# Reading the interface of a minibinder on an FHA domain

The binder covers a surface of an FHA domain-containing protein made of loops and the strands beside them. The loops present several arginines, a histidine, a leucine and a lysine, while the strands add a valine and some polar and acidic side chains. An 87-residue minibinder lays its second and third helices across this surface.

Target: MDAYRDEAALLIAQTGPLNGQQWAIKATVVLGREETCDIVIQDRQVSRHHAQLAVTPNGIYLEDLGSKNGTHRNGQPIQDKVLLQDGDVIQIALAQKFVFLSSDATLPLSAGMSHVIGQPAPATNSSQPDSSPVASAIHATSRRLRLEKRSHRVWVGIPQDGPPNLSVTEIELLPPLSISQYLLLELLYDNAGEVVSREAMVTKIWGQEQSYEISEQALDALVRRLRERLAGLDPHFDYIKTVRGHGLRLENPLVKAN

Starting binder: SAYELKMEFSKKLKAAKKQGGSKREAYRLENQQDNKFEEALEEVMEKLARLLKIGPRDEAMFEEIELAIQDAFEDELEEILDKIWNQ

Structure prediction before any mutation:
């Protein structure tokens, strides 16, 4: 689905001299102290040409260029190039950290499997939810947003006009959410109707060990991307409400199947 | 010595370019030589500080001198890289 690929991967600076700055990674970039680098970190601990982000068909690789003080991913020093994963925390020497947020789309494998499905949950994957008492169970499982947690698949139920019996069409969110987007949505989903604090969200995505080091800008970028993904599929409903000063709340109302 | 490190860098850089190496390999060689010089310079500066009986008040000035020498060396390596790799 070429139309769904509208955002590049982001690198978002955490604390340090570049705190709060962001870069869309569309081509290979060099990070270093030298002013000719694509991302310049003005700190003596950083080598002139310290590390590189290489954009390849397989994704974005991080490579340390033989720096004096090293490059770390999620607290681990890297020796060879590594493929970055969504949500990774990159550290350049002791001077600068970044959060990496991958693009929404990596491969079009789902394109041949994309089809408009007017069914609640795919019957082949969800073997027995339809065996519940018909009226009560069907109505109770017809939420506007549904997560299939084992597969990390996301479905939106959109009321459709039709013959005298109104129907609900469930449409899968494709391509799949990034890992960080899914973890955020899952946390909000599991707490639907309740306010989830920023600290809880950061802990869910990056773990408690790093939660206080993650900038508000990184979380805000992630929330924005998740909202855009949901709005792209269901532009008429605002799932994620900001509760100023407290956090976020997911709204997930029932949708009548009939 | 600084001269020997610069000549070694030039030789390795020319060999890497002849073999079709990438610019990132050139940067790796540059960092390698910068790191070697920094280690050697640090040892020399420590020995000089002891010989001259440099106290805590003068340590900041000694560090500035060390950084200036390191910067000059690094600038020379960048110039060599430009001449060989970007030409």

All structures and effects here come from a predictive model, and real binding may differ. Each mutant is built on, and compared with, the best design so far, called the baseline.

## Helix 3 and the target's arginines

The first mutant is E74V/D75Y. Binder E74 forms salt bridges with target R33 and R48, and binder D75 pairs with R48 too. The mutant is predicted to impair binding severely. V74 still rests against R48, but Y75 finds no lasting partner, and binder L67 settles against target R44. Stripping negative charge from beside the arginines is the likely cost, though the two edits cannot be separated.

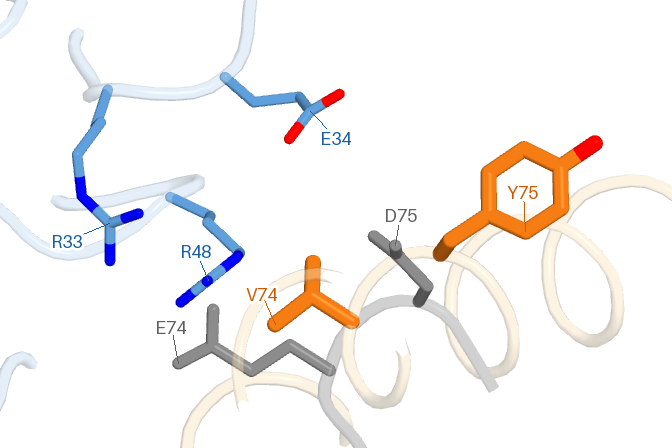
E74V/D75Y near target R33, E34 and R48, with old side chains in gray, new ones in orange and target residues in blue. Here and below, any dashes link polar atoms that lie close in one sampled model; the text counts only contacts that most of the models share.

D71Q replaces a binder aspartate that pairs with target R44. Predicted binding stays about level, and the edit is not kept. Q71 hydrogen-bonds to R44, while target R48 trades its salt bridges to binder E74 and D75 for ones to E30 and D34. Binder R24 also leaves target Q52. The arginines seem able to change partners, which may cushion the loss of one acid.

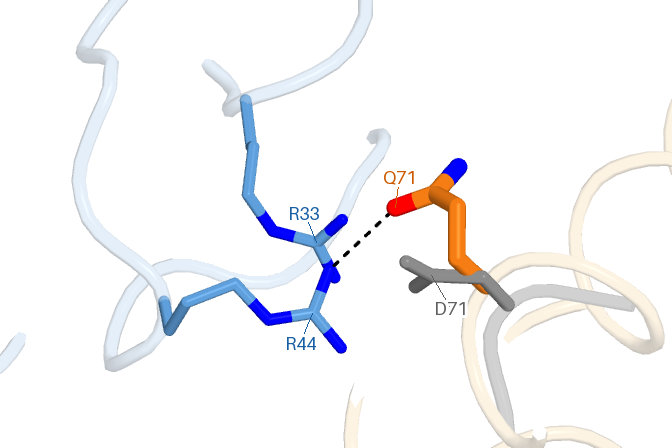
D71Q beside target R33 and R44.

## Around target L65

In R28K/L67Y, binder R28 starts out paired with target E63, lying against L65 and hydrogen-bonded to the D64 backbone. Binder L67 only grazes target R44. This pair is predicted to improve binding and enters the baseline. K28 keeps the E63 and L65 contacts but gives up the backbone bond. Y67 packs against R44, and binder E42 gains a salt bridge to target K68. An aromatic face suits arginine's flat, charged end, which may explain the gain, although neither edit is tested alone.

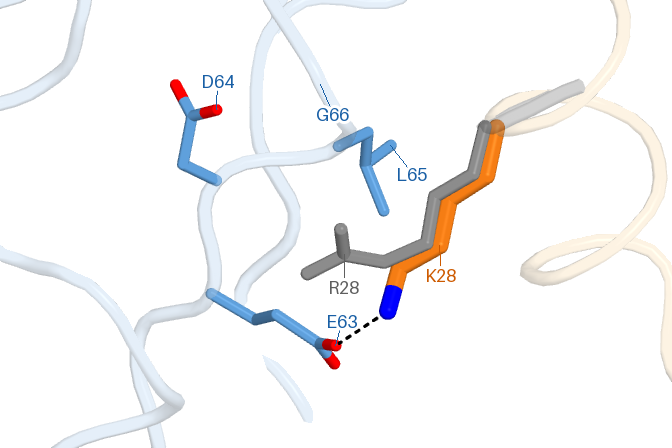
R28K with target E63, D64, L65 and G66.

R24K/Y27S/D34E alters binder helix 2. R24 touches target Q52 and L65 and pairs with E63, Y27 lies against target V30, H49 and L65, and D34 pairs with target R48. The changes are predicted to impair binding greatly and are dropped. The model cannot place this binder with confidence, so no new contacts can be read. Losing the large tyrosine ring is a plausible cause, but the other edits may contribute.

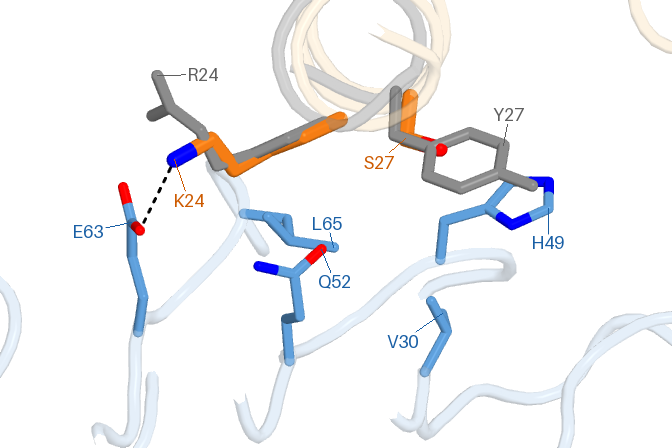
R24K and Y27S among target V30, H49, Q52, E63 and L65.

Y27N changes only that binder tyrosine, with its contacts to target V30, H49 and L65. On its own, it is predicted to impair binding sharply. N27 reaches only H49. A small polar amide probably cannot cover the nonpolar valine and leucine as the ring does.

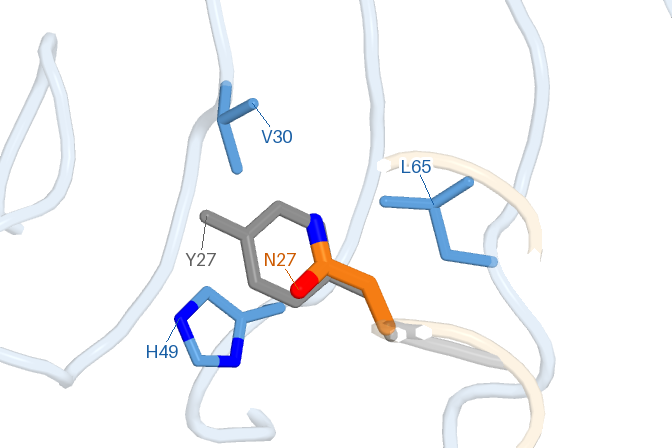
Y27N facing target V30, H49 and L65.

## Along helix 3 and across to position 27

D71M puts a nonpolar chain in place of the binder acid paired with target R44. Little change in binding is predicted, so the baseline stands. M71 leans on target R33, and binder E64 takes over the salt bridge to R44. As with glutamine here, other acids appear to compensate.

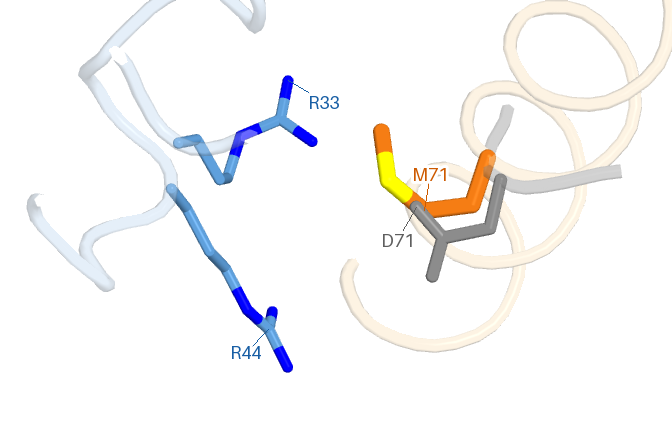
D71M with target R33 and R44.

Y27F/D75E combines conservative edits. Binder Y27 sits against target V30, H49 and L65, while binder D75 only brushes target R48 in this baseline. The mutant is predicted to bind about equally well and is set aside. F27 retains the tyrosine's contacts, and E75 remains at the fringe of R48. This suggests that the ring matters more than its hydroxyl.

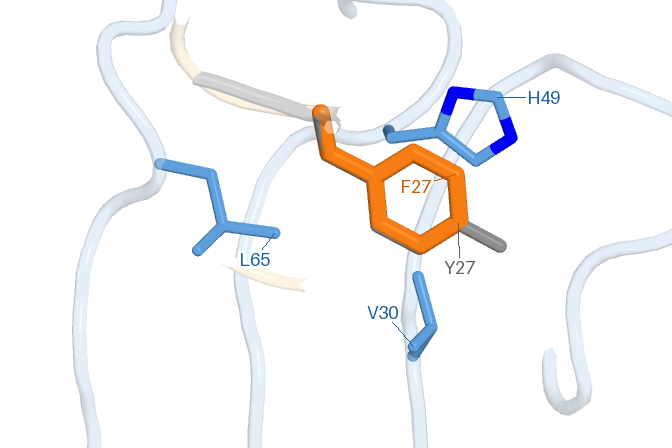
Y27F against target V30, H49 and L65.

L81F enlarges a binder residue in helix 3 that has no persistent contact with the target. Predicted binding is essentially unaffected, and the leucine stays. F81 makes no steady contact either, so the added bulk presumably has nothing on the target to cover.

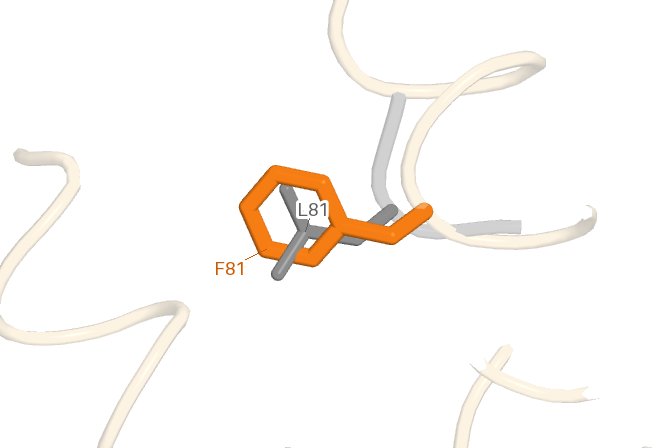
L81F, with no target residue near enough to be drawn.

## The loop carrying target K68

Binder N35 hydrogen-bonds to the backbone of target G66 and lies along K68. N35I swaps it for a branched hydrocarbon. The edit is predicted to leave binding much as it is and is not adopted. I35 keeps the K68 contact without the hydrogen bond. Either that bond contributes little, or nonpolar contact makes up for it.

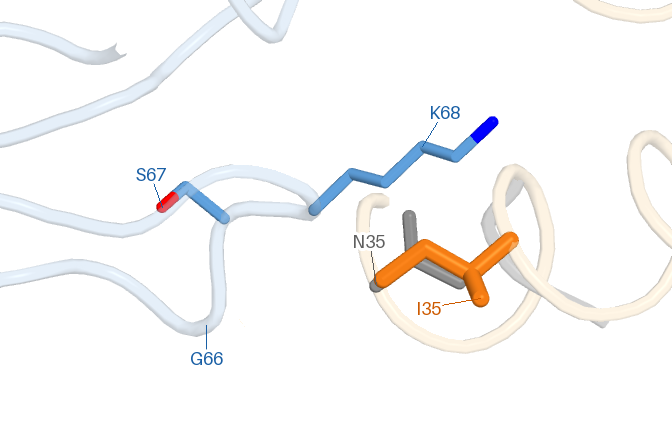
N35I beside target G66, S67 and K68.

E38Q neutralizes a binder glutamate that both rests against target K68 and forms a salt bridge with it. The edit is predicted to improve binding, and the baseline takes it on. Q38 still packs against the lysine, and binder E78 gains a hydrogen bond to target H49. The contacts do not clearly explain the gain. With binder E39 and E42 close by, removing one charge may ease repulsion among the acids.

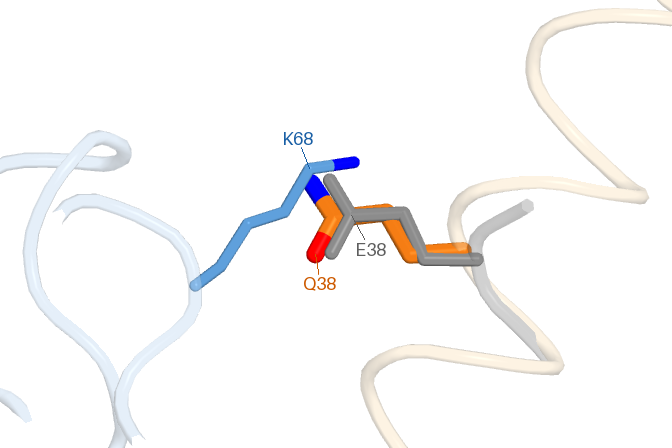
E38Q next to target K68.

## Around target H49

Y27H/N35T/E78Q spans both contacting helices. Binder Y27 lies against target H49 and L65, and N35 bonds to the target's G66 backbone and touches K68. Binder E78 hydrogen-bonds to target H49 but sits near the like charge of target E34. Together, the edits are predicted to impair binding heavily. H27 packs against and hydrogen-bonds to H49 but loses L65. T35 keeps only K68, Q78 skims R48 and H49, and binder D75 loses its salt bridge to target R48. Blame cannot be assigned to one edit, but the missing leucine contact echoes Y27N.

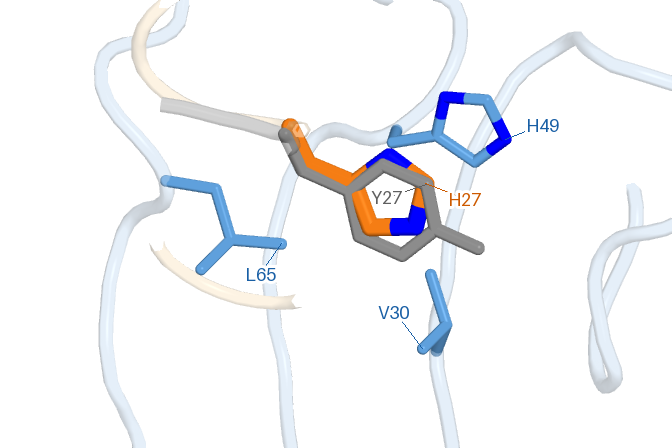
Y27H with target V30, H49 and L65.

E30L/D75Y replaces binder E30, which hydrogen-bonds to target H49, and binder D75, now paired with target R48. This combination is predicted to impair binding, and the baseline is retained. Neither L30 nor Y75 holds a steady contact with the target. Polar interactions are apparently surrendered with no packing in return, though each edit's share is unknown.

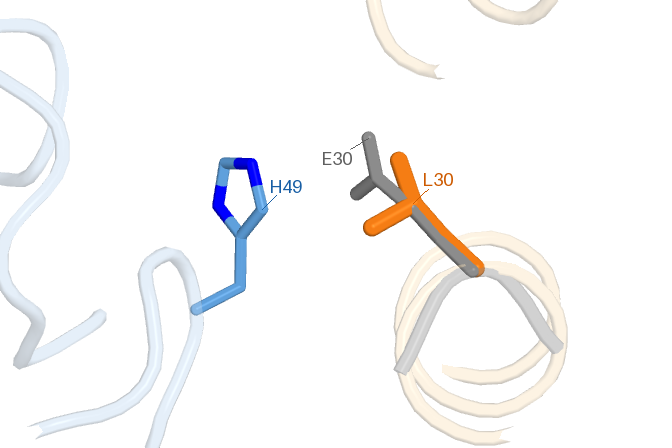
E30L near target H49.

## The flanks of helix 2

In G21K/R24S/E39D, binder G21 lies in a loop without regular target contact. Binder R24 pairs with target E63 and touches L65, and binder E39 is just within reach of target K68. The mutant is predicted to improve binding and becomes the baseline. K21 makes no steady contact, and S24 only grazes target Q52, E63 and L65. D39 now forms a salt bridge with K68, and binder D71 gains one with target R48, while the bond from binder E78 to target H49 disappears. The new charge pairs may outweigh the losses, especially as binder K28 still serves E63, but no single edit can be credited.

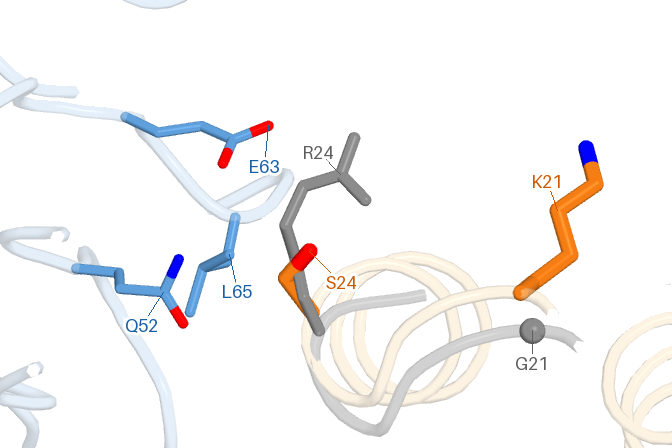
R24S and G21K, with target Q52, E63 and L65.

E42Q removes the charge from a binder glutamate paired with target K68. No appreciable shift in binding is predicted, and the edit is left out. Q42 has no stable target contact, and binder Q38 also slips off K68. Binder D39 may supply enough negative charge for this lysine.

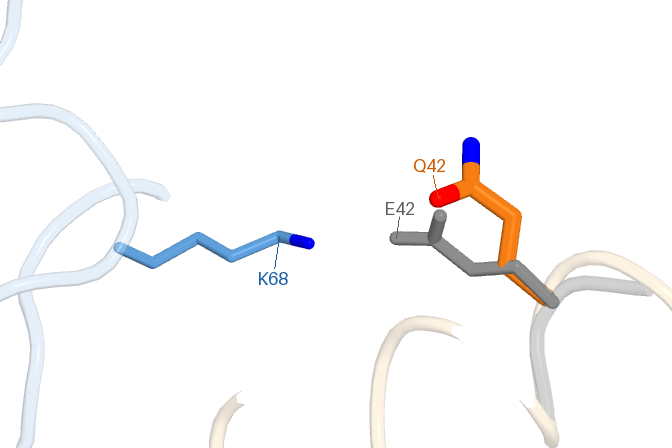
E42Q beside target K68.

## The interface as a whole

The best design carries G21K/R24S/R28K/E38Q/E39D/L67Y. It is predicted to improve binding greatly over the starting binder, and its interface is modelled with confidence.

Final binder: SAYELKMEFSKKLKAAKKQGKSKSEAYKLENQQDNKFQDALEEVMEKLARLLKIGPRDEAMFEEIEYAIQDAFEDELEEILDKIWNQ

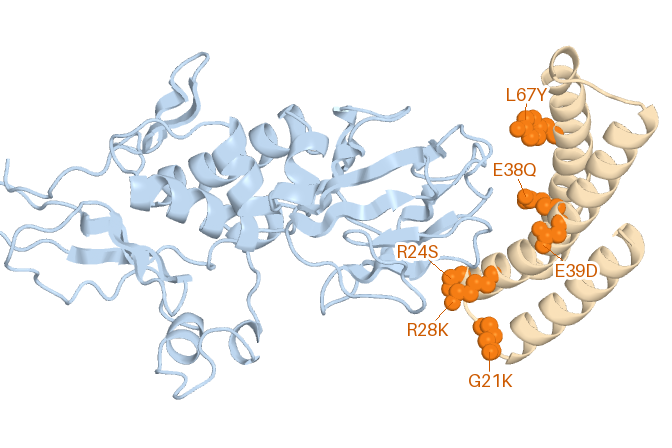
The final complex, with the target in pale blue, the binder in pale orange and side chains that differ from the start as orange spheres.

The predictions favor a large, hydrophobic aromatic ring at binder position 27, covering target H49 and L65. Tyrosine serves, and phenylalanine appears to as well, whereas every mutant with a smaller, more polar residue there fares far worse. Nearby, the best design pairs binder K28 with target E63 and hydrogen-bonds E30 to target H49. Binder N31 bonds to the backbone of target H49 and L65, though it is never varied.

Facing target R33, R44 and R48, the predictions favor keeping acids at binder positions 74 and 75, with Y67 packed against R44. Position 71 is more forgiving, accepting glutamine or methionine. Around target K68, they favor neutral glutamine at binder position 38 with an acid nearby, as at 39, while positions 35 and 42 tolerate some change.

The changes to avoid are shrinking the ring at binder position 27 and exchanging pairs of interface acids, 74 and 75 or 30 and 75, for hydrophobic side chains. Extra bulk away from the target, as at position 81, brings no predicted benefit.